# Antibody Fv design against the bacterial sulfur carrier protein ThiS

Target sequence: MQITINGKARAVRPGLTVTELVEELELRPQEVAVELNQSLVNRAKRDATVLAEGDSLELVTLVGGG

Starting Fv, numbered sequentially along each chain: VH: QVQLQESGPGLVKPSETLSLTCTVSGGSYNLRIQSWGWIRQPPGKGLEWIGSIYSGRFTFYNPSLKSRVTISVDTSKNQFSLKMNSMTAADTAVYYCARGIEPPKIDGILHFPEDFDYWGQGTLVTVSS VL: QSALTQPPSVSGAPGQRVAISCTGSSANIGAGRYVHWYQQLPRTAPKLLIYGNSNRPSGVPDRFSGSQSGTSASLVITGLQPEDEADYFCQSLDTSDLSAVFGTGTKVTVL

This is the structural model for those sequences.
Amino acid sequence: MQITINGKARAVRPGLTVTELVEELELRPQEVAVELNQSLVNRAKRDATVLAEGDSLELVTLVGGG
Amino acid sequence: QVQLQESGPGLVKPSETLSLTCTVSGGSYNLRIQSWGWIRQPPGKGLEWIGSIYSGRFTFYNPSLKSRVTISVDTSKNQFSLKMNSMTAADTAVYYCARGIEPPKIDGILHFPEDFDYWGQGTLVTVSS
Amino acid sequence: QSALTQPPSVSGAPGQRVAISCTGSSANIGAGRYVHWYQQLPRTAPKLLIYGNSNRPSGVPDRFSGSQSGTSASLVITGLQPEDEADYFCQSLDTSDLSAVFGTGTKVTVL
Repeated sequence: MQITINGKARAVRPGLTVTELVEELELRPQEVAVELNQSLVNRAKRDATVLAEGDSLELVTLVGGG
Repeated sequence: QVQLQESGPGLVKPSETLSLTCTVSGGSYNLRIQSWGWIRQPPGKGLEWIGSIYSGRFTFYNPSLKSRVTISVDTSKNQFSLKMNSMTAADTAVYYCARGIEPPKIDGILHFPEDFDYWGQGTLVTVSS
Repeated sequence: QSALTQPPSVSGAPGQRVAISCTGSSANIGAGRYVHWYQQLPRTAPKLLIYGNSNRPSGVPDRFSGSQSGTSASLVITGLQPEDEADYFCQSLDTSDLSAVFGTGTKVTVL
């Protein structure tokens, strides 16, 4: 299915959660802030938040450094 | 060059709410991409981070202040603001607004280094009856 | 949240080298988080001096240098000048709560 991450299209498997997306992007979950369809998804809700076709995400990390 | 200017009351009574505004002008800036923060300094003492807003949408606050602090952005006025409830004498300080450098983008993701590359001149806020 | 620890003061004669330590923990500098440094001249706002451990913004002389190792960072000033007399603060990010954490500050005195 197709989603948008920071304005860029990305194909992902159906049923993917926000937690799994953060893992696939190789980001540290404690350093990431996530907004799904203009609503914040705090860390506690990521496991239960399943992505859908056409979802729009904004992601940032707050600590840089590789 | 970008300029930041704090404005708001210099005197606040105990228990009242402080409201400060930082107006951004000049240079190159984007309130929806960069980070914008508030830092305070009690007279003769060190710097204390209050909070920051990232990409105009993600806010993070000093845990010791979080329950009484709100930071917001008004892109139409090129401003960001601080509200701090329940002021006490311990909150007497110079309040600075500041900007972070443009965050690098890696694989489409902004990585904020948490620096403050431009500061306002500061405004003294005294909490007194 | 804990401040990063700096010596309260250091001093040197013109032309000498001084170093300012900044000691953090495994929750900030030791977790690989950037260290930034600020110079605060008397009665002025802080100015970014070093960012991302060792990078100098445009206009900062190369006699200022920063480094990081383990849970600590260091700011070195070589060729000390009278105008370097100021307060210096380090700053990092605490990963436990995603807060910016400043150091305790160091007054540099030029003798």

All structures and binding effects described here are computed predictions, not laboratory measurements.

## Step 1: light-chain tyrosine 34 to lysine and leucine 93 to aspartate

These mutations give a large predicted loss, with no reliable binding pose. In the parent sequence, Tyr34 lies against the target's C-terminal tail at Gly64 and Gly65, hydrogen bonding to the Gly65 backbone, while Leu93 packs against target Leu62. Charged side chains probably suit these uncharged surfaces poorly.

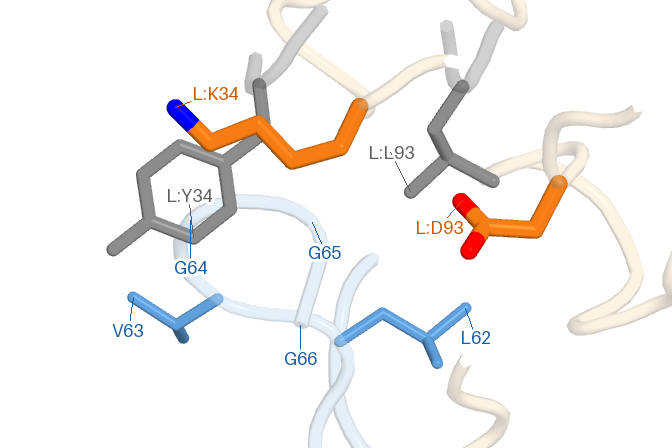
Light-chain tyrosine 34 to lysine and leucine 93 to aspartate near target Leu62 to Gly66, with old side chains gray, new ones orange and target residues blue. Dashes in these pictures mark polar contacts in a single prediction; the description keeps to bonds found in a majority of the models.

## Step 2: heavy-chain proline 113 to asparagine

This mutation is strongly disfavored by the calculation, and the pose becomes uncertain. Pro113, in CDR-H3, has no stable contact with the target, so contacts do not explain the result.

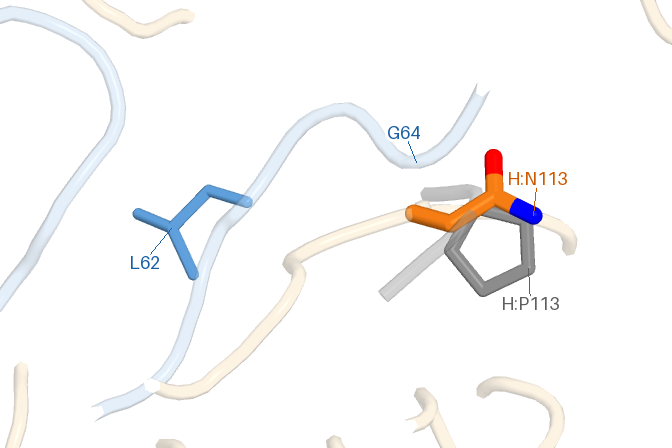
Proline 113 to asparagine, overlaid on the parent pose near target Leu62 and Gly64.

## Step 3: heavy-chain tyrosine 54 to glycine, glycine 108 to aspartate and leucine 110 to lysine

Predicted affinity falls sharply, and no dependable pose emerges. Glycine removes the ring that Tyr54 rests on target Leu62. Gly108 and Leu110 hydrogen bond through their backbones to target Asn6 and Thr61, and new charges might disturb that arrangement.

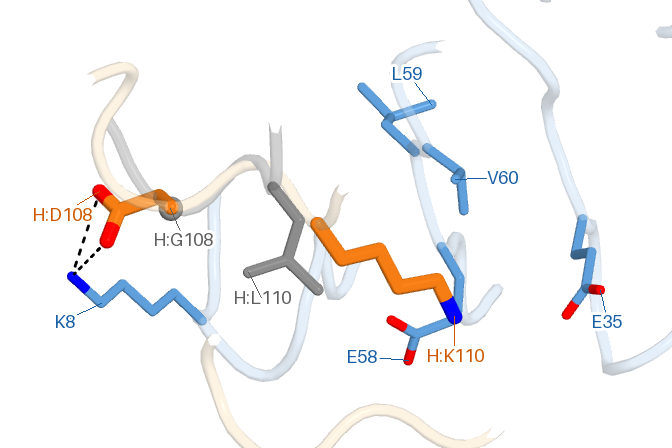
Leucine 110 to lysine and glycine 108 to aspartate near target Lys8, Glu35 and Glu58 to Val60.

## Step 4: heavy-chain tyrosine 54 to isoleucine and phenylalanine 60 to isoleucine

The pair is predicted to be very harmful, leaving the pose unresolved. Both original CDR-H2 rings pack against target Leu62, and Phe60 also covers Ala33. Isoleucine is still hydrophobic, which suggests that reach or flat shape matters at one or both positions.

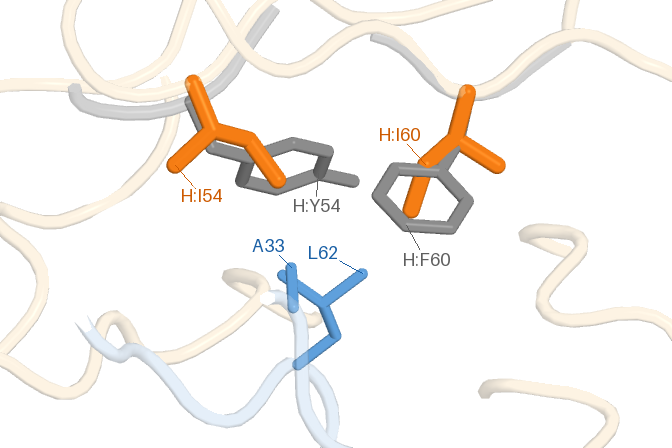
Phenylalanine 60 and tyrosine 54 to isoleucine, overlaid on the parent pose beside target Ala33 and Leu62.

## Step 5: heavy-chain glycine 108 to serine and phenylalanine 112 to tyrosine

These mutations are predicted to be harmless, with no clear gain, so the parent sequence stays. Ser108 keeps the backbone hydrogen bond to target Asn6. Like phenylalanine, Tyr112 packs on Val60 and pairs its backbone with Thr61 and Val63. Light-chain Tyr34 adds a contact with target Val63.

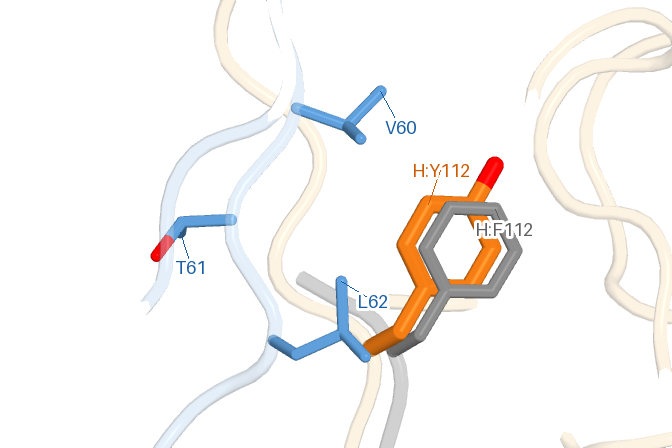
Phenylalanine 112 to tyrosine beside target Val60, Thr61 and Leu62.

## Step 6: heavy-chain arginine 57 to leucine and light-chain leucine 98 to tryptophan

The change is computed to be unfavorable, and the Fv cannot be placed reliably. Arg57 lies against target Glu35 and Glu58, forming a salt bridge with Glu35 that leucine cannot make. Leu98 only grazes target Gln30, Glu31 and Leu62, where tryptophan may be too bulky.

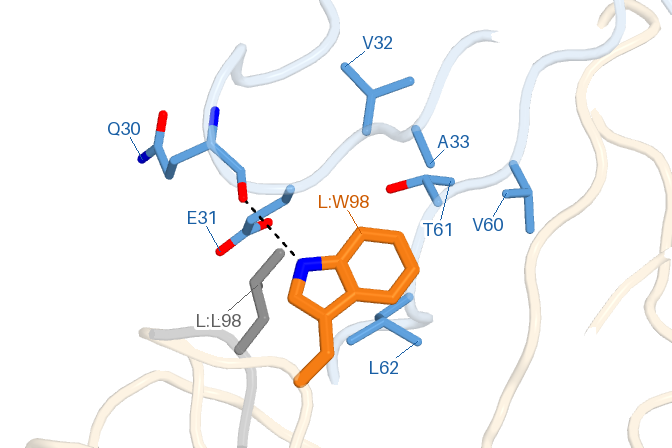
Leucine 98 to tryptophan near target Gln30 to Ala33 and Val60 to Leu62.

## Step 7: light-chain glycine 32 to aspartate

Predicted affinity holds level, and the parent sequence is retained. Gly32 has no lasting target contact, whereas Asp32 makes a backbone-to-backbone hydrogen bond with Gly65. Heavy-chain Phe60 loses its contact with target Leu62, perhaps offsetting that bond.

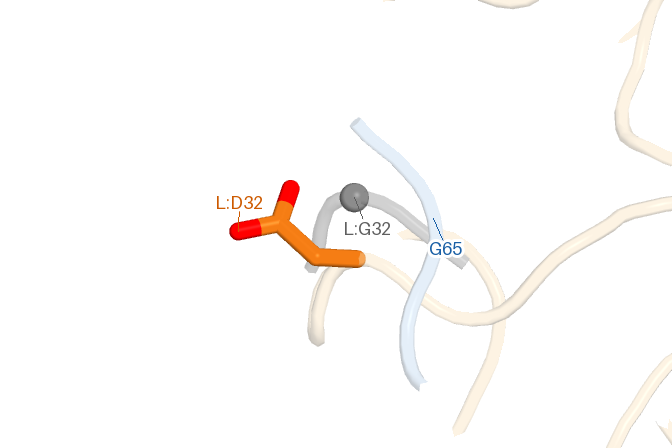
Glycine 32 to aspartate beside target Gly65.

## Step 8: heavy-chain histidine 111 to asparagine and light-chain tyrosine 34 to glutamine

The calculation heavily disfavors this pair and finds no convincing pose. His111 both packs against and hydrogen bonds to target Thr61, while Tyr34 covers the tail glycines. The replacements can still hydrogen bond but lack rings, so lost packing is a plausible cause.

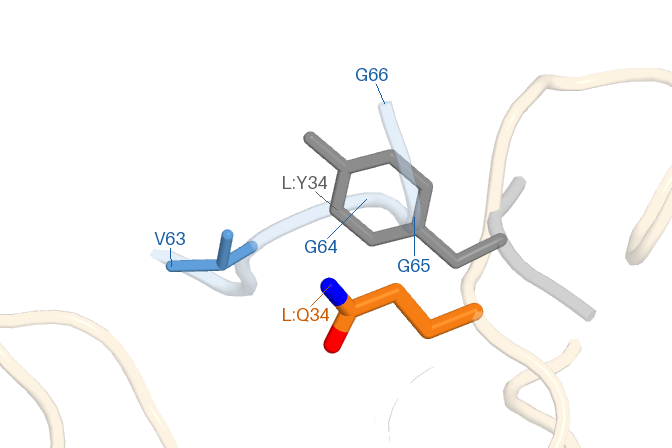
Tyrosine 34 to glutamine beside target Val63 to Gly66.

## Step 9: heavy-chain tyrosine 54 to threonine and serine 55 to arginine, light-chain arginine 33 to tryptophan

The result is a large predicted loss, without a trustworthy pose. Threonine shortens the side chain facing target Leu62, and arginine adds bulk where Ser55 just brushes Val60. Arg33 sits near the like-charged target Arg28, but it packs on Val63 and forms a salt bridge with Glu31 that tryptophan cannot replace.

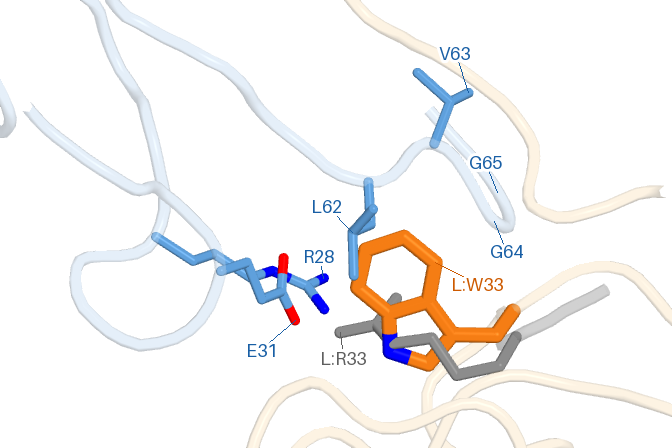
Arginine 33 to tryptophan near target Arg28, Glu31 and Leu62 to Gly65.

## Step 10: heavy-chain proline 113 to asparagine and glutamate 114 to isoleucine

Together these are predicted to be helpful, and the variant becomes the parent sequence. Ile114 packs against target Leu62 as glutamate did, probably suiting that hydrophobic side chain better than a charge does. Asn113 only skims Gly64. Since it was strongly disfavored alone in step 2, the gain appears to depend on Ile114, by itself or in combination.

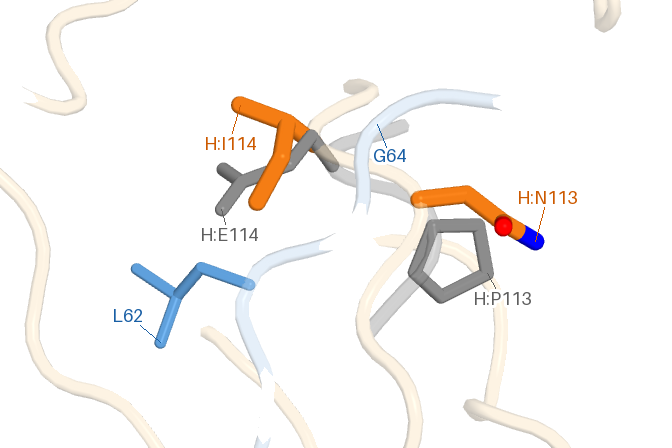
Glutamate 114 to isoleucine and proline 113 to asparagine near target Leu62 and Gly64.

## Step 11: heavy-chain isoleucine 101 to arginine and glycine 108 to asparagine, light-chain glycine 32 to aspartate

Predicted affinity rises, and all three mutations join the parent sequence. Asn108 keeps the backbone hydrogen bond to target Asn6, and its side chain adds a bond to the Asn6 backbone. Asp32, like the glycine, touches the tail only lightly, while light-chain Tyr34 extends its packing to Gly66. Neither residue at position 101 makes steady target contact. The added bond may help, but the mutations' shares cannot be separated.

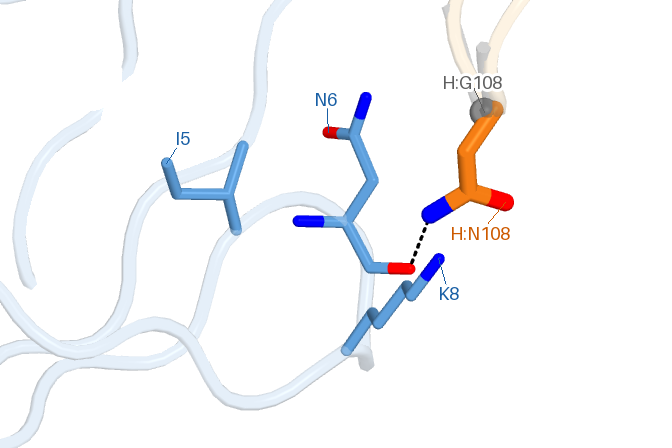
Glycine 108 to asparagine near target Ile5, Asn6 and Lys8.

## Step 12: light-chain tyrosine 34 to glutamine and leucine 98 to tyrosine

This pair is disfavored by the calculation. Gln34 keeps the backbone pairing with target Gly64, but no longer packs on Gly66 and hydrogen bonds to Gly65 instead. Tyr98 retains leucine's contact with Leu62 and adds a hydrogen bond to the Val32 backbone. Heavy-chain Phe112 loses a backbone bond to Gly64, so a looser hold on the tail may outweigh the new bond.

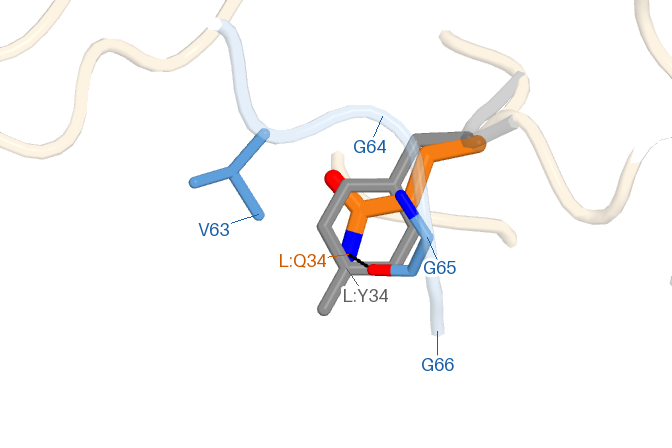
Tyrosine 34 to glutamine near target Val63 to Gly66, with the parent laid onto the new pose.

## Step 13: heavy-chain arginine 57 to threonine, phenylalanine 58 to threonine and isoleucine 109 to valine

These mutations are computed to be highly unfavorable, and no pose is well supported. Phe58 spreads over target Ala33, Val34, Glu35, Leu40, Glu58 and Val60, while Ile109 packs on Leu27 and Val60. The smaller replacements probably leave gaps, and Thr57 cannot form the salt bridge with Glu35.

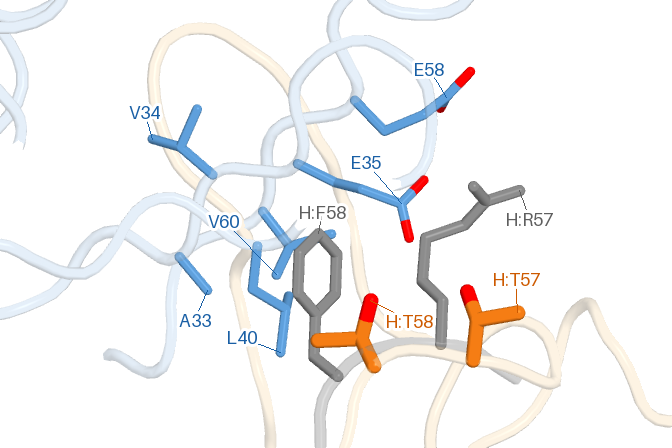
Phenylalanine 58 and arginine 57 to threonine, overlaid on the parent pose near target Ala33 to Glu35, Leu40, Glu58 and Val60.

## Step 14: heavy-chain phenylalanine 112 to isoleucine and light-chain arginine 33 to asparagine

Predicted affinity falls steeply, with the pose left in doubt. Phe112 packs on target Val60 and pairs its backbone with Thr61, Val63 and Gly64. Tyrosine was tolerated there, so a ring may matter. Asn33 also gives up the charge that arginine pairs with target Glu31.

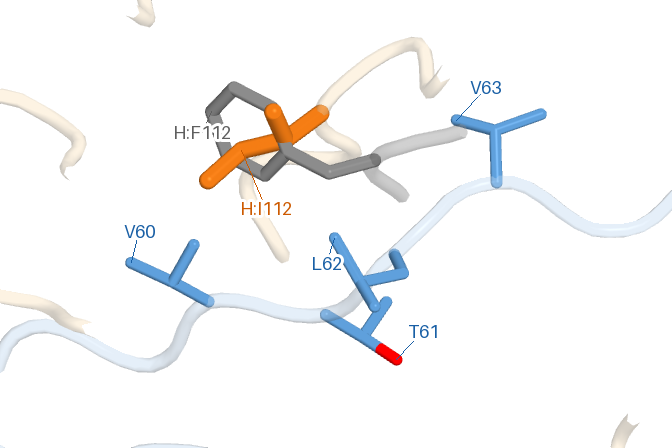
Phenylalanine 112 to isoleucine beside target Val60 to Val63.

## Step 15: heavy-chain phenylalanine 58 to tyrosine, isoleucine 109 to aspartate and leucine 110 to tyrosine

The combination is predicted to be very harmful and yields no credible pose. Aspartate brings a charge to the spot where Ile109 meets the hydrophobic target Leu27 and Val60. The tyrosines could also crowd the Phe58 site or shift the backbone pairing of Leu110 with Thr61.

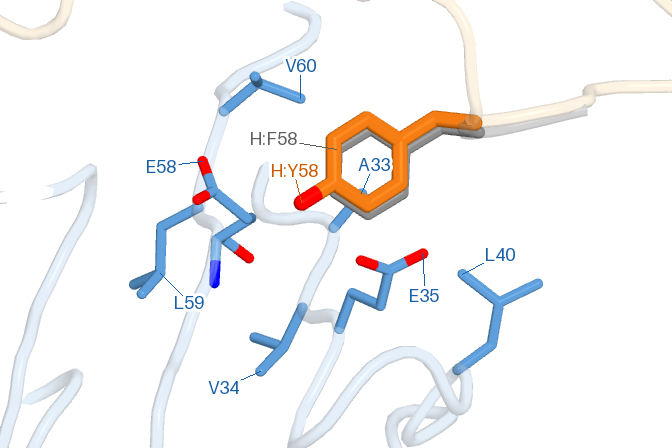
Phenylalanine 58 to tyrosine, overlaid on the parent pose near target Ala33 to Glu35, Leu40 and Glu58 to Val60.

## Step 16: heavy-chain phenylalanine 58 to glutamine and isoleucine 114 to leucine

A large predicted loss follows, and the pose is unsettled. Polar, flexible glutamine is likely a poor substitute for the Phe58 ring across the target's strands. Leucine is a milder change beside target Leu62, though its separate effect is unknown.

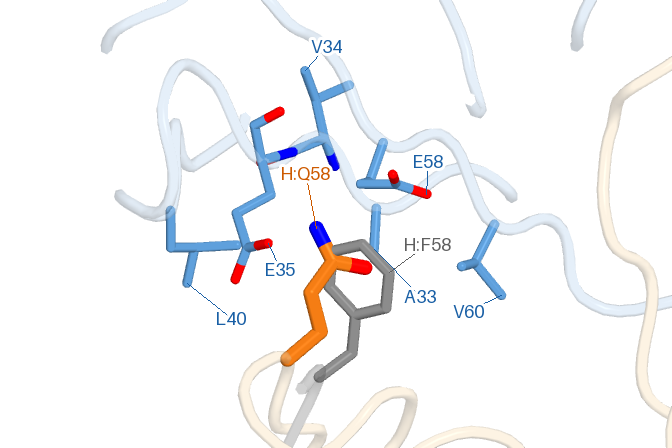
Phenylalanine 58 to glutamine near target Ala33 to Glu35, Leu40, Glu58 and Val60.

## Step 17: heavy-chain proline 104 to isoleucine

This mutation is favored by the calculation and is carried forward. Neither side chain holds a contact with the target. Light-chain Thr95 gains packing on target Gln30, while heavy-chain Phe112 loses its backbone bond to Gly64. These shifts do not clearly explain the gain, which may reflect altered CDR-H3 shape.

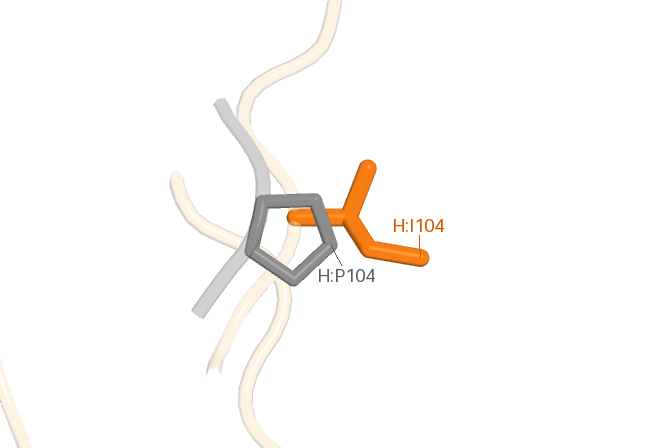
Proline 104 to isoleucine, with no target residue close enough to be drawn.

## The final design and what the predictions favor

The best design carries heavy-chain Arg101, Ile104, Asn108, Asn113 and Ile114, plus light-chain Asp32. It shows a large predicted gain over the start, with a confidently modelled interface.

Final sequence: VH: QVQLQESGPGLVKPSETLSLTCTVSGGSYNLRIQSWGWIRQPPGKGLEWIGSIYSGRFTFYNPSLKSRVTISVDTSKNQFSLKMNSMTAADTAVYYCARGREPIKIDNILHFNIDFDYWGQGTLVTVSS VL: QSALTQPPSVSGAPGQRVAISCTGSSANIGADRYVHWYQQLPRTAPKLLIYGNSNRPSGVPDRFSGSQSGTSASLVITGLQPEDEADYFCQSLDTSDLSAVFGTGTKVTVL

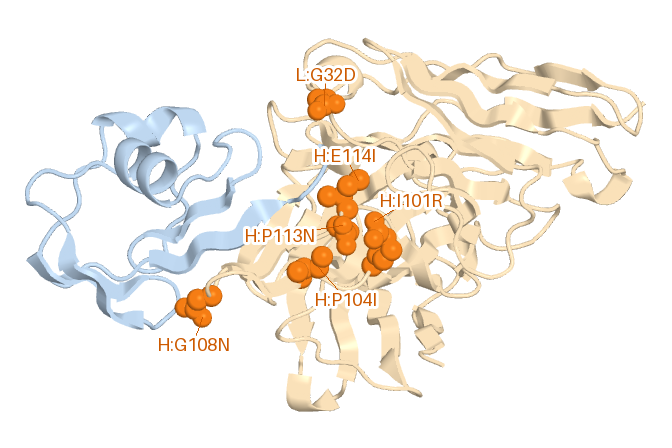
The final complex, with the target pale blue, the binder pale orange and mutated side chains as orange spheres.

The predictions favor hydrophobic cover for target Leu62, supplied by heavy-chain Tyr54, Phe60 and Ile114 and light-chain Leu93 and Leu98. They also favor heavy-chain Phe58 across the neighboring strands, Ile109 against target Leu27, and an aromatic ring at heavy-chain 112 over target Val60. Heavy-chain Leu110 and Phe112 pair their backbones with target Thr61, which His111 also hydrogen bonds, and light-chain Tyr34 covers the glycine tail.

At the edges, the favored designs pair heavy-chain Arg57 with target Glu35 and light-chain Arg33 with target Glu31, while heavy-chain Asn108 hydrogen bonds to target Asn6. The calculations argue against removing interface rings, dropping those salt bridges, placing charges against hydrophobic patches, or introducing heavy-chain Asn113 without Ile114. Most of these preferences are inferred from mutations made together, so they are less certain for any single position.